Our target was TsaE, the tRNA threonylcarbamoyladenosine biosynthesis protein of Leptospira ryugenii, possibly just one domain of it: MNEVHILASEADFQKVSSAFQNYLDNILKVTDTVCFLLSGHMGAGKTTFVREILKSMGSKDQVNSPTFNLHQTYEAKNTIIHHFDLYRIHEEEEIFQLGFEELWGKEGISFIEWWDRASHLLPKEHCYEILIYSNHPEVREYIFREKKL

Our starting design was a minibinder of 72 residues: MILILLFDSPKMRKTAFEMLEGIGKNRFAEGESLEDIADYLELIISLFKDPKVQKEAFKRRKKLIEKLKKEQ

The two are predicted to dock like this:
Amino acid sequence: MNEVHILASEADFQKVSSAFQNYLDNILKVTDTVCFLLSGHMGAGKTTFVREILKSMGSKDQVNSPTFNLHQTYEAKNTIIHHFDLYRIHEEEEIFQLGFEELWGKEGISFIEWWDRASHLLPKEHCYEILIYSNHPEVREYIFREKKL
Amino acid sequence: MILILLFDSPKMRKTAFEMLEGIGKNRFAEGESLEDIADYLELIISLFKDPKVQKEAFKRRKKLIEKLKKEQ
Repeated sequence: MNEVHILASEADFQKVSSAFQNYLDNILKVTDTVCFLLSGHMGAGKTTFVREILKSMGSKDQVNSPTFNLHQTYEAKNTIIHHFDLYRIHEEEEIFQLGFEELWGKEGISFIEWWDRASHLLPKEHCYEILIYSNHPEVREYIFREKKL
Repeated sequence: MILILLFDSPKMRKTAFEMLEGIGKNRFAEGESLEDIADYLELIISLFKDPKVQKEAFKRRKKLIEKLKKEQ
């Protein structure tokens, strides 16, 4: 798939969401499961991106910061969607003890923040990166691309 | 590569120049080559609709790349 690069203000996020959903729809033509690996510094907009995407997909559940649970599950359009925040994980063994790797590449859509904490446990196929750069106070850069692990 | 530029405000000229600088600096900090950075910024600038803004943006790109080269 072609990389997608978007330069947008917060006011134009609906167009970012539409571009992402088109990208996702193309992925789902060839696979039932996908991991989206969110990259960007703390405060770049990773959690906000996931929250707004879930809202535009018709999820009725509120997206909360996964501070205590590390993992939240949602349903939209007959698809199970997982949101993970691995910020607090210091060892990959903790991921294994929690069983998160049993979902990655095996069930639904996963949005994974701080995914480098679990790099060796990610699936070899159907991983995509969402990079969010806060290059300017008014404009963010969003990049969707394949991730080879 | 698909590149989408969502800048619609008449006041976006200053923002566009500052954004280009931010993109270049961030990509440089992440280890991208100066050639790749310059090419990426050129693609972005090519989508600017105002020829005067494009011309100034290319000038600023040149200055930015020269500055980053000195920092290597």

The site lay along the target's N-terminal strand, V4 to A8, with K15 and the stretch from Y133 to E141 nearby. The binder's first strand paired with that strand through backbone hydrogen bonds, its first helix lay against the Y133 to E141 stretch, and its second helix reached target H5, L7 and E141.

Every structure and binding effect you will see came from computation, not from measurement. A script chose the substitutions, all of them in the binder, and each mutant was built on and compared with the best design so far, which I will call the reference.

## Mutant 1: I2W and I23M

We began with I2W and I23M. Binder I2, in the strand, rested against target N2 and V4 and made backbone hydrogen bonds to E3 and H5. Binder I23, in the first helix, touched target L7 and N135.

By prediction, the pair likely disfavored complex formation, and strongly. No reliable binding pose emerged. Tryptophan may have been too bulky, or flexible methionine a poor replacement for isoleucine, but we could not separate the two.

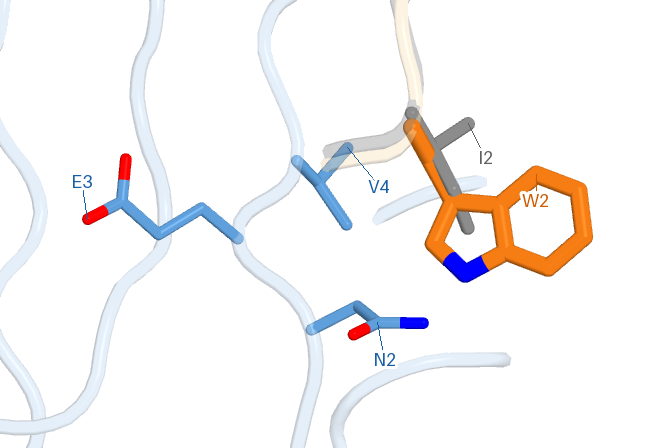
I2W is shown beside target N2, E3 and V4, with the old side chain gray, the new one orange and the target's residues blue. Throughout, dashed lines are the polar contacts of just the one model drawn; only those that persist from model to model count as bonds in the text.

## Mutant 2: L6A

Next came L6A, in the loop just past the strand. The leucine touched target I6, A8, D12 and K15, and its backbone bonded to L7.

In the model, L6A left the binder about as potent at binding as the reference. Alanine kept the backbone bond and still reached target A8 and K15, which suggested that the rest of the leucine added little. The starting design remained the reference.

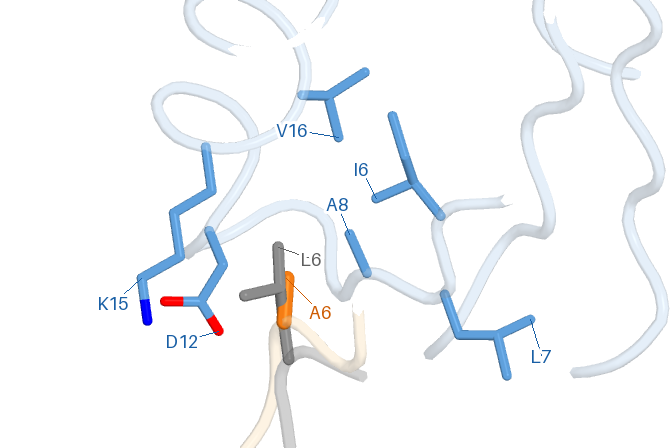
L6A is shown with target I6, L7, A8, D12 and K15.

## Mutant 3: I2E

I2E put a charge in place of the isoleucine that lay against target N2 and V4.

At a quick look, it seemed to hurt predicted binding, and we left it behind. The backbone bonds to target E3 and H5 survived, and binder F7 gained a contact with target A8, but the packing on N2 and V4 disappeared. That loss may have been the cost in this background.

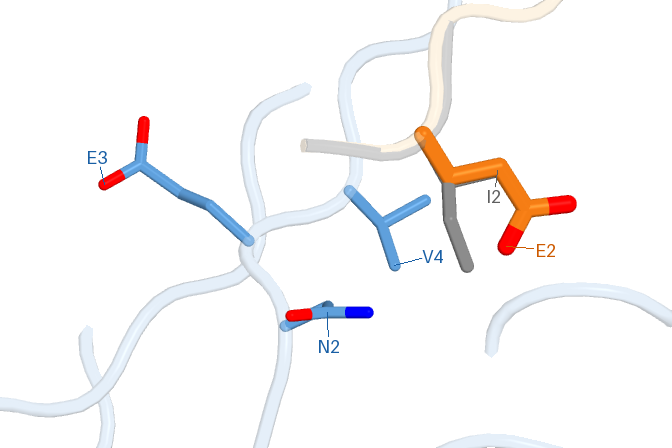
I2E is shown with target N2, E3 and V4.

## Mutant 4: Y40S

Y40S took us to the second helix, where the tyrosine both leaned on and hydrogen-bonded to target H5 and E141.

The substitution was predicted to disfavor complex formation severely, and the model could not place the binder with confidence. Serine also has a hydroxyl, but it was probably too short to reach those partners, and it had no ring to pack with.

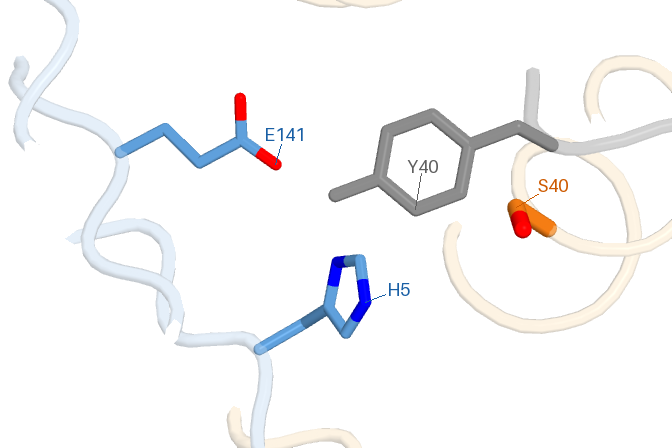
Y40S is shown with target H5 and E141.

## Mutant 5: L3M

Back on the strand, L3M replaced a leucine that sat against target H5.

The calculation suggested that this rendered the binder more potent at binding the target, so it became the reference. Methionine still lay on H5, and binder L6 now also reached target V16. An unbranched, flexible side chain may have settled more easily against the histidine ring, though the contacts changed too little to say.

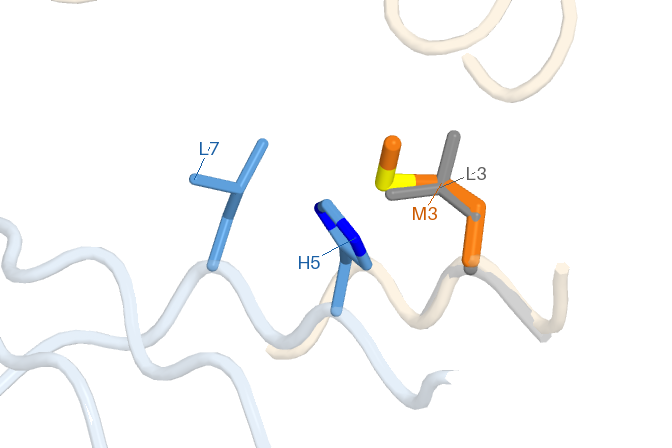
L3M is shown with target H5 and L7.

## Mutant 6: I2E, M3I and L6A

Here we combined I2E, M3I and L6A. Binder I2 had touched target N2 and V4, M3 had touched H5, and L6 had spanned I6, A8, D12, K15 and V16.

On a quick pass, the trio seemed neutral for predicted binding, and the reference stood. The backbone bonds at positions 2 and 6 held, but I3 only grazed target H5 and L7, and binder I23 lost touch with L7. The contacts did not explain why the earlier cost of I2E failed to appear.

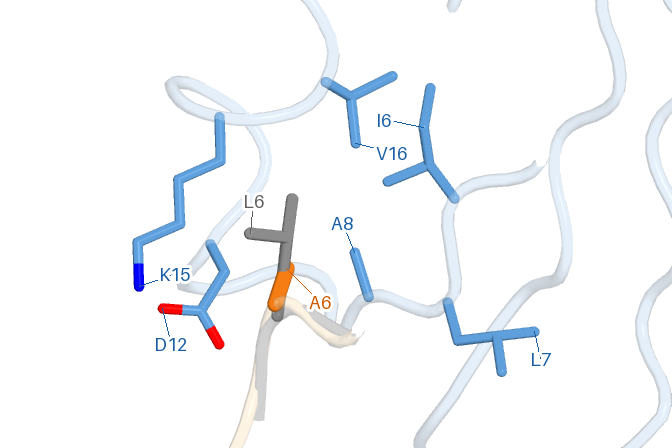
L6A is shown with target I6, L7, A8, D12, K15 and V16.

## Mutant 7: I2E, I45A and E71L

I2E returned with I45A and E71L. Binder I2 lay against target N2 and V4, while I45 and E71, in the second and third helices, had no lasting contact with the target.

In the prediction, this set likely favored complex formation, and we carried all three forward. E2 kept only its backbone bonds, and A45 and L71 stayed off the target. Binder M1 gained a backbone hydrogen bond to target N2 and F7 reached A8, while L6 lost V16. The strand's tip may have seated better, but no single substitution could claim the credit.

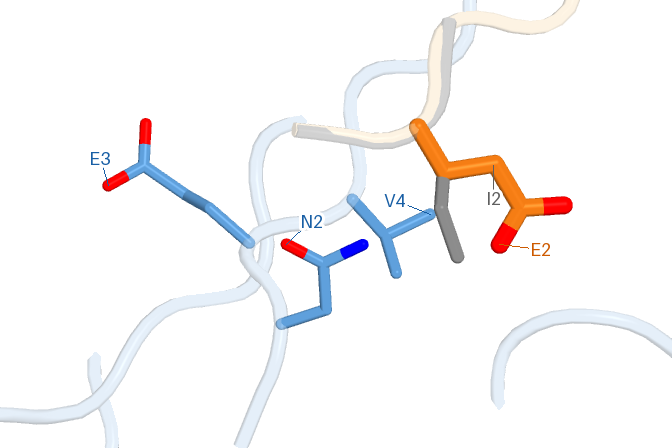
I2E is shown beside target N2, E3 and V4.

## Mutant 8: R27L

R27L replaced the arginine in the first helix that formed a salt bridge with target E141.

Relative to the reference, it was predicted to render the binder far less potent at binding, and no dependable pose was found. Leucine cannot pair with a carboxylate, so the likely trouble was a hydrophobic group facing a charge that had lost its partner.

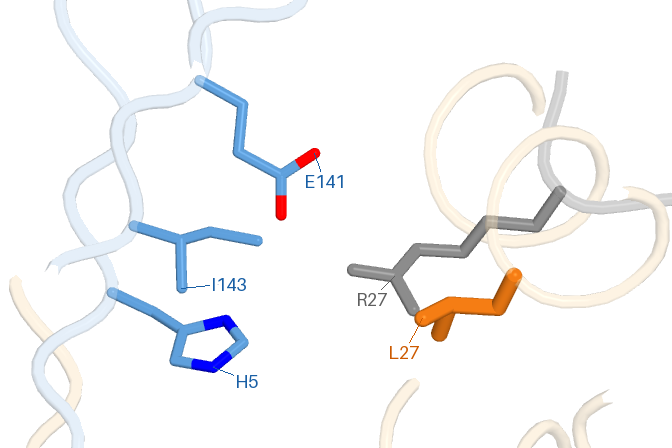
R27L is shown with target H5, E141 and I143.

## Mutant 9: M3I, L6A and A57G

We then tried M3I, L6A and A57G. Binder M3 rested on target H5, L6 touched I6, A8, D12 and K15, and A57, in the third helix, made no persistent contact.

At first glance, predicted binding seemed unchanged, so none was kept. I3 still met target H5, and A6 retained L7, A8 and K15, adding a backbone hydrogen bond to K15. G57 stayed clear, and binder E18 stopped packing against target H136. Small gains and losses may have cancelled.

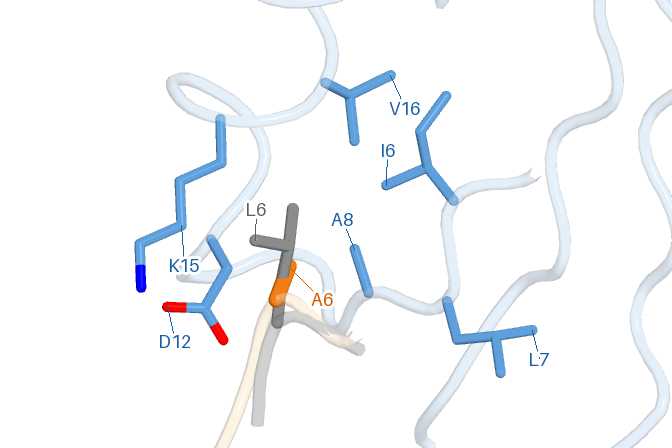
L6A is shown among target I6, L7, A8, D12 and K15.

## Mutant 10: F7Y, M12F and I44W

F7Y, M12F and I44W each enlarged a side chain. Binder F7 touched target L7, A8 and V139, M12 brushed S9, E138 and V139, and I44 sat against L7.

Together, by prediction, they likely disfavored complex formation. W44 spread over target H5, I6 and L7, and F12 met E138, but Y7 kept only V139, and binder T15 lost its hydrogen bond to target E138. The added bulk may have pushed well-placed groups aside, though we could not tell which substitution was responsible.

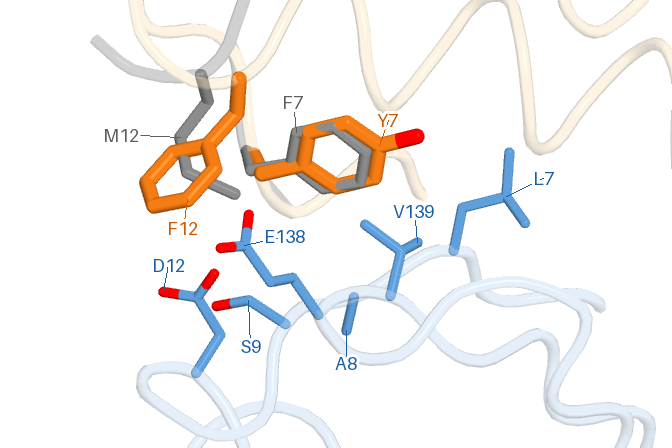
F7Y and M12F are shown with target L7, A8, S9, E138 and V139.

## Mutant 11: L5V and R27S

L5V and R27S each shortened a side chain. Binder L5 packed against target L7, and R27 paired with E141.

The model suggested a binder much less potent at binding than the reference. V5 hardly reached target L7, and S27 lost hold of the target. Binder M3 picked up L7, but M1 lost its bond to target N2. As with R27L, the missing salt bridge was a plausible cause, although the shorter valine may have contributed.

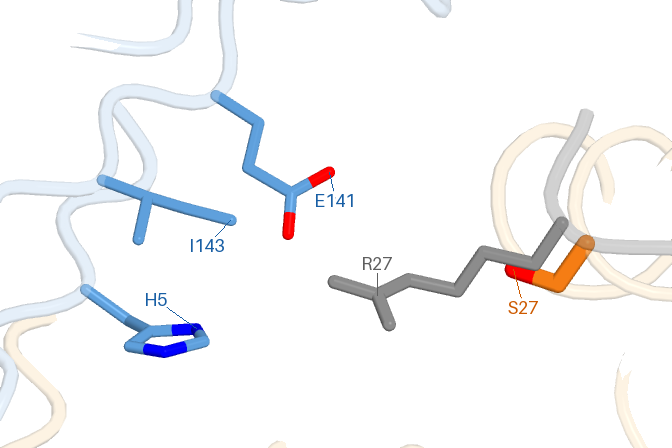
R27S is shown with target H5, E141 and I143.

## Mutant 12: M3I and L6A

Now M3I and L6A came without A57G. Again, binder M3 had rested on target H5, and L6 on I6, A8, D12 and K15.

A quick read showed little effect on predicted binding, and the reference stayed. I3 kept target H5, while A6 touched A8 and K15 and made backbone bonds to L7 and K15. The resemblance to mutant 9 suggested that A57G had mattered little there.

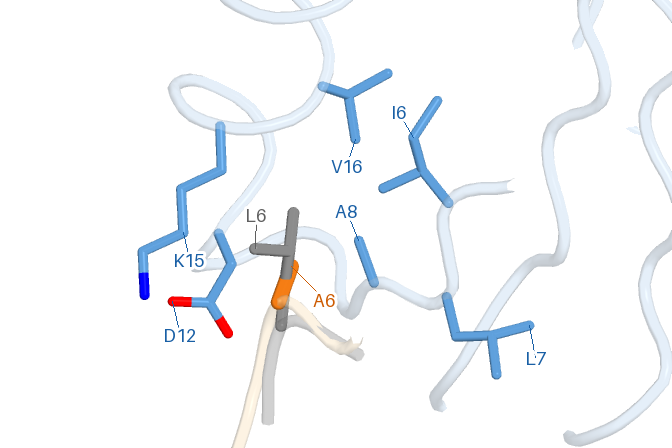
L6A is shown near target I6, L7, A8, D12 and K15.

## Mutant 13: L6A and S9P

This mutant paired L6A with S9P. Binder L6 covered target I6, A8, D12 and K15, whereas S9, further along the loop, had no stable contact.

The pair likely left predicted complex formation about where it was, and was not adopted. A6 held target L7, A8 and K15, and P9 stayed away. Binder M3 gained target L7 as F7 lost A8. The loop apparently tolerated proline's restricted backbone.

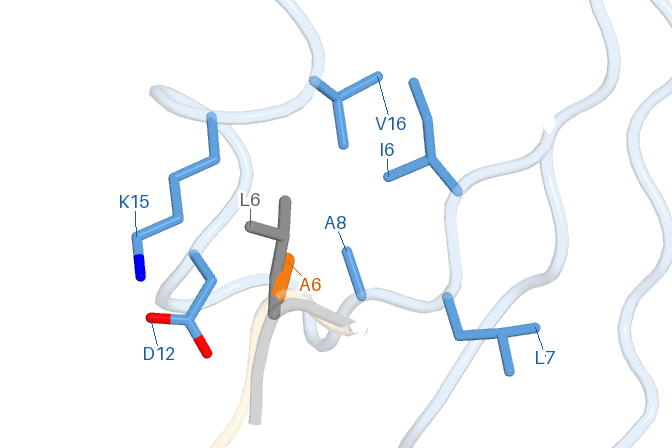
L6A is shown alongside target I6, L7, A8, D12 and K15.

## Mutant 14: L43R and E66K

L43R and E66K added positive charge to the second and third helices. Neither original residue was in regular contact with the target.

As computed, the binder remained about as potent at binding as the reference, which we kept. Neither new side chain engaged the target, so the added charge probably had no partner there.

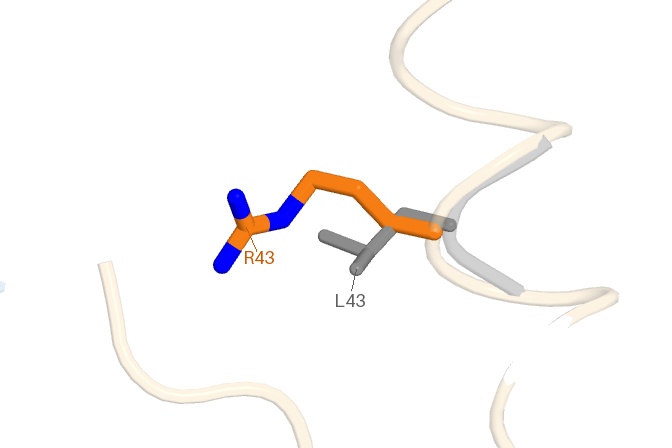
L43R is shown, with no target residue near enough to draw.

## Mutant 15: L6A and E32M

L6A appeared next with E32M. Binder L6 touched target I6, A8, D12 and K15, while E32, in the loop after the first helix, had no lasting contact.

On a quick pass, the pair seemed to help predicted binding, and both entered the reference. A6 touched target A8, D12 and K15, with backbone bonds to L7 and K15. M32 stayed off the target, but binder R27 now packed against target Y133. Since earlier L6A mutants had been neutral, E32M may have helped indirectly, but it was never tested alone.

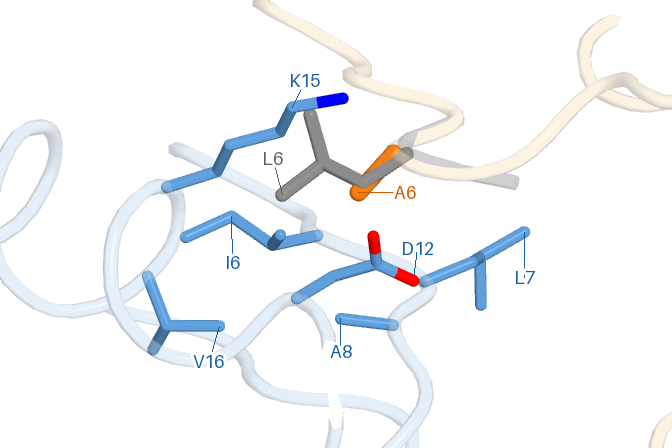
L6A is shown next to target I6, L7, A8, D12 and K15.

## Mutant 16: M3A and E30P

Then came M3A and E30P. Binder M3 lay on target H5, and E30, late in the first helix, only skimmed target Y133 in this reference.

These were predicted to disfavor complex formation heavily, and the model gave no trustworthy pose. Alanine may have left H5 poorly covered, and proline, which lacks a backbone NH, may have distorted the helix near binder R27. Either could have been enough.

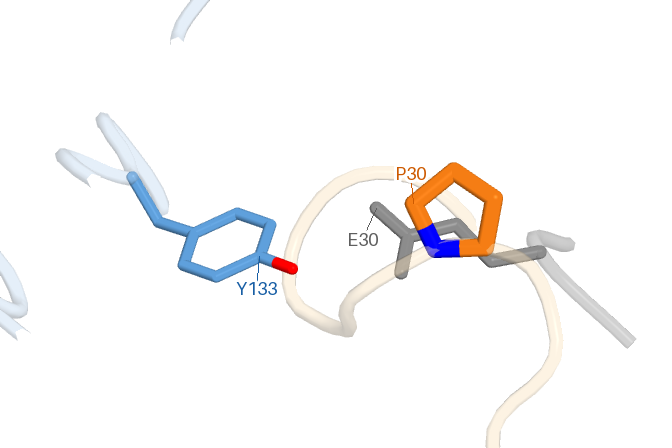
E30P is shown near target Y133, with the mutant laid onto the earlier design's pose.

## Mutant 17: P10D and L43R

P10D, in the loop before the first helix, was combined with L43R. Neither the proline nor the leucine contacted the target consistently.

The prediction was a binder more potent at binding than the reference, so both were kept. Neither new residue engaged the target. Binder E30, however, now packed against and hydrogen-bonded to target Y133, while A6 lost D12 and F7 lost A8. Aspartate often stabilizes the start of a helix, so the effect may have been indirect, but P10D was never isolated.

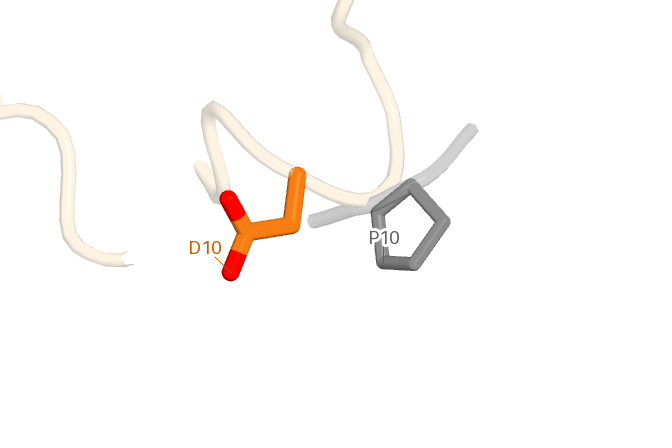
P10D is shown, with no target residue close enough to appear.

## Mutant 18: M19R and N26Y

M19R and N26Y both altered the first helix. Binder M19 nestled against target L7 and V139, and N26 hydrogen-bonded to target N135.

At a glance, they seemed to hurt predicted binding badly, leaving no credible pose. Arginine would have brought a charge onto a hydrophobic patch, and tyrosine may have been too long to keep the asparagine's bond. We could not divide the blame.

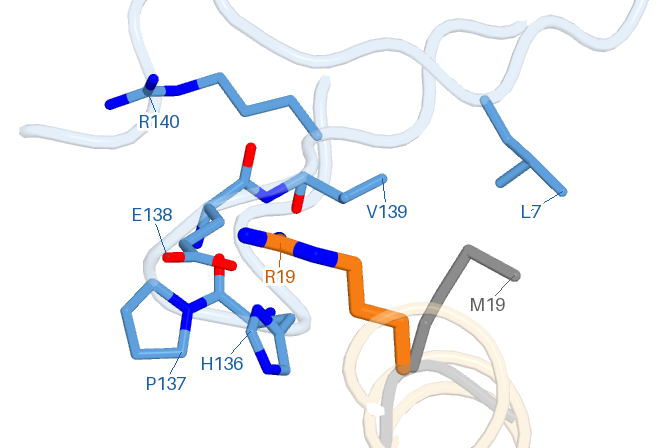
M19R is shown near target L7, H136, E138 and V139, with the mutant laid onto the earlier design's pose.

## Mutant 19: I4L and A6S

I4L and A6S brought us back to the strand and its loop. Binder I4 packed against target I6, with backbone bonds to H5 and L7. Binder A6 touched target A8 and K15, with backbone bonds to L7 and K15.

By prediction, the pair likely disfavored complex formation by a wide margin, and the binder could not be placed reliably. Beta-branched isoleucine suits a strand better than leucine does, and serine is more polar than either residue that had served at position 6. Both were possible causes.

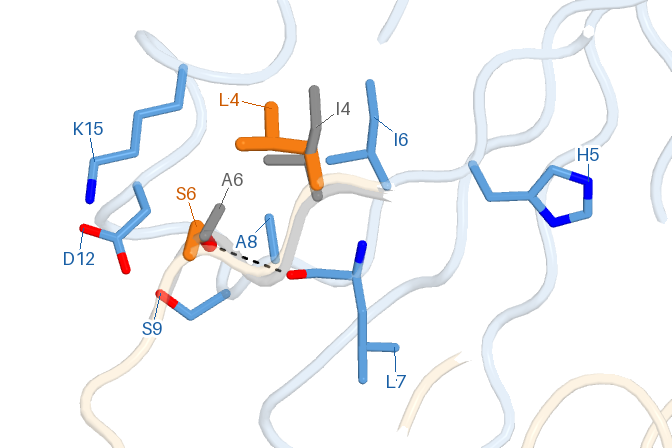
A6S and I4L are shown with target H5, I6, L7, A8 and K15.

## The final design

The best design overall was mutant 17: MEMILAFDSDKMRKTAFEMLEGIGKNRFAEGMSLEDIADYLERIASLFKDPKVQKEAFKRRKKLIEKLKKLQ

It carried I2E, L3M, L6A, P10D, E32M, L43R, I45A and E71L. Its predicted binding was far better than that of the start, and its interface was modelled with confidence.

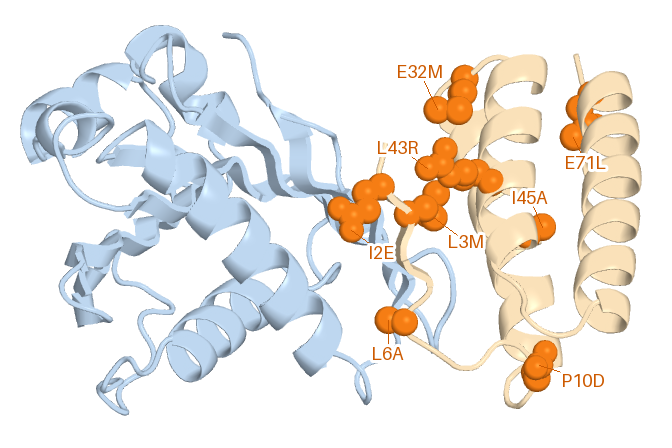
The whole final complex is shown, with the target pale blue, the binder pale orange and the side chains that differ from the start as orange spheres.

So what did this target want? The predictions favored a binder strand whose backbone paired with target E3, H5 and L7. Methionine was preferred over leucine at binder position 3, with isoleucine tolerated in combinations, and the best design retained I4 and L5. Position 6 accepted leucine or alanine. Glutamate at position 2 was costly alone but acceptable in other backgrounds.

Around target L7 and V139, the predictions favored the existing hydrophobic side chains, binder L5, F7, M19 and I44. The clearest requirements were binder Y40, a long aromatic hydrogen-bonding residue for target H5 and E141, and binder R27, a positive partner for E141. Polar binder residues T15, E18, N26 and E30 completed the interface at target E138, H136, N135 and Y133.

Above all, the predictions argued against shrinking Y40 or removing the charge of R27. More tentatively, since these substitutions came in groups, they argued against extra bulk at the interface, a charge at position 19, a proline at position 30, and the pairing of I4L with A6S. Substitutions away from the interface accompanied several predicted gains, but their individual contributions remained unresolved.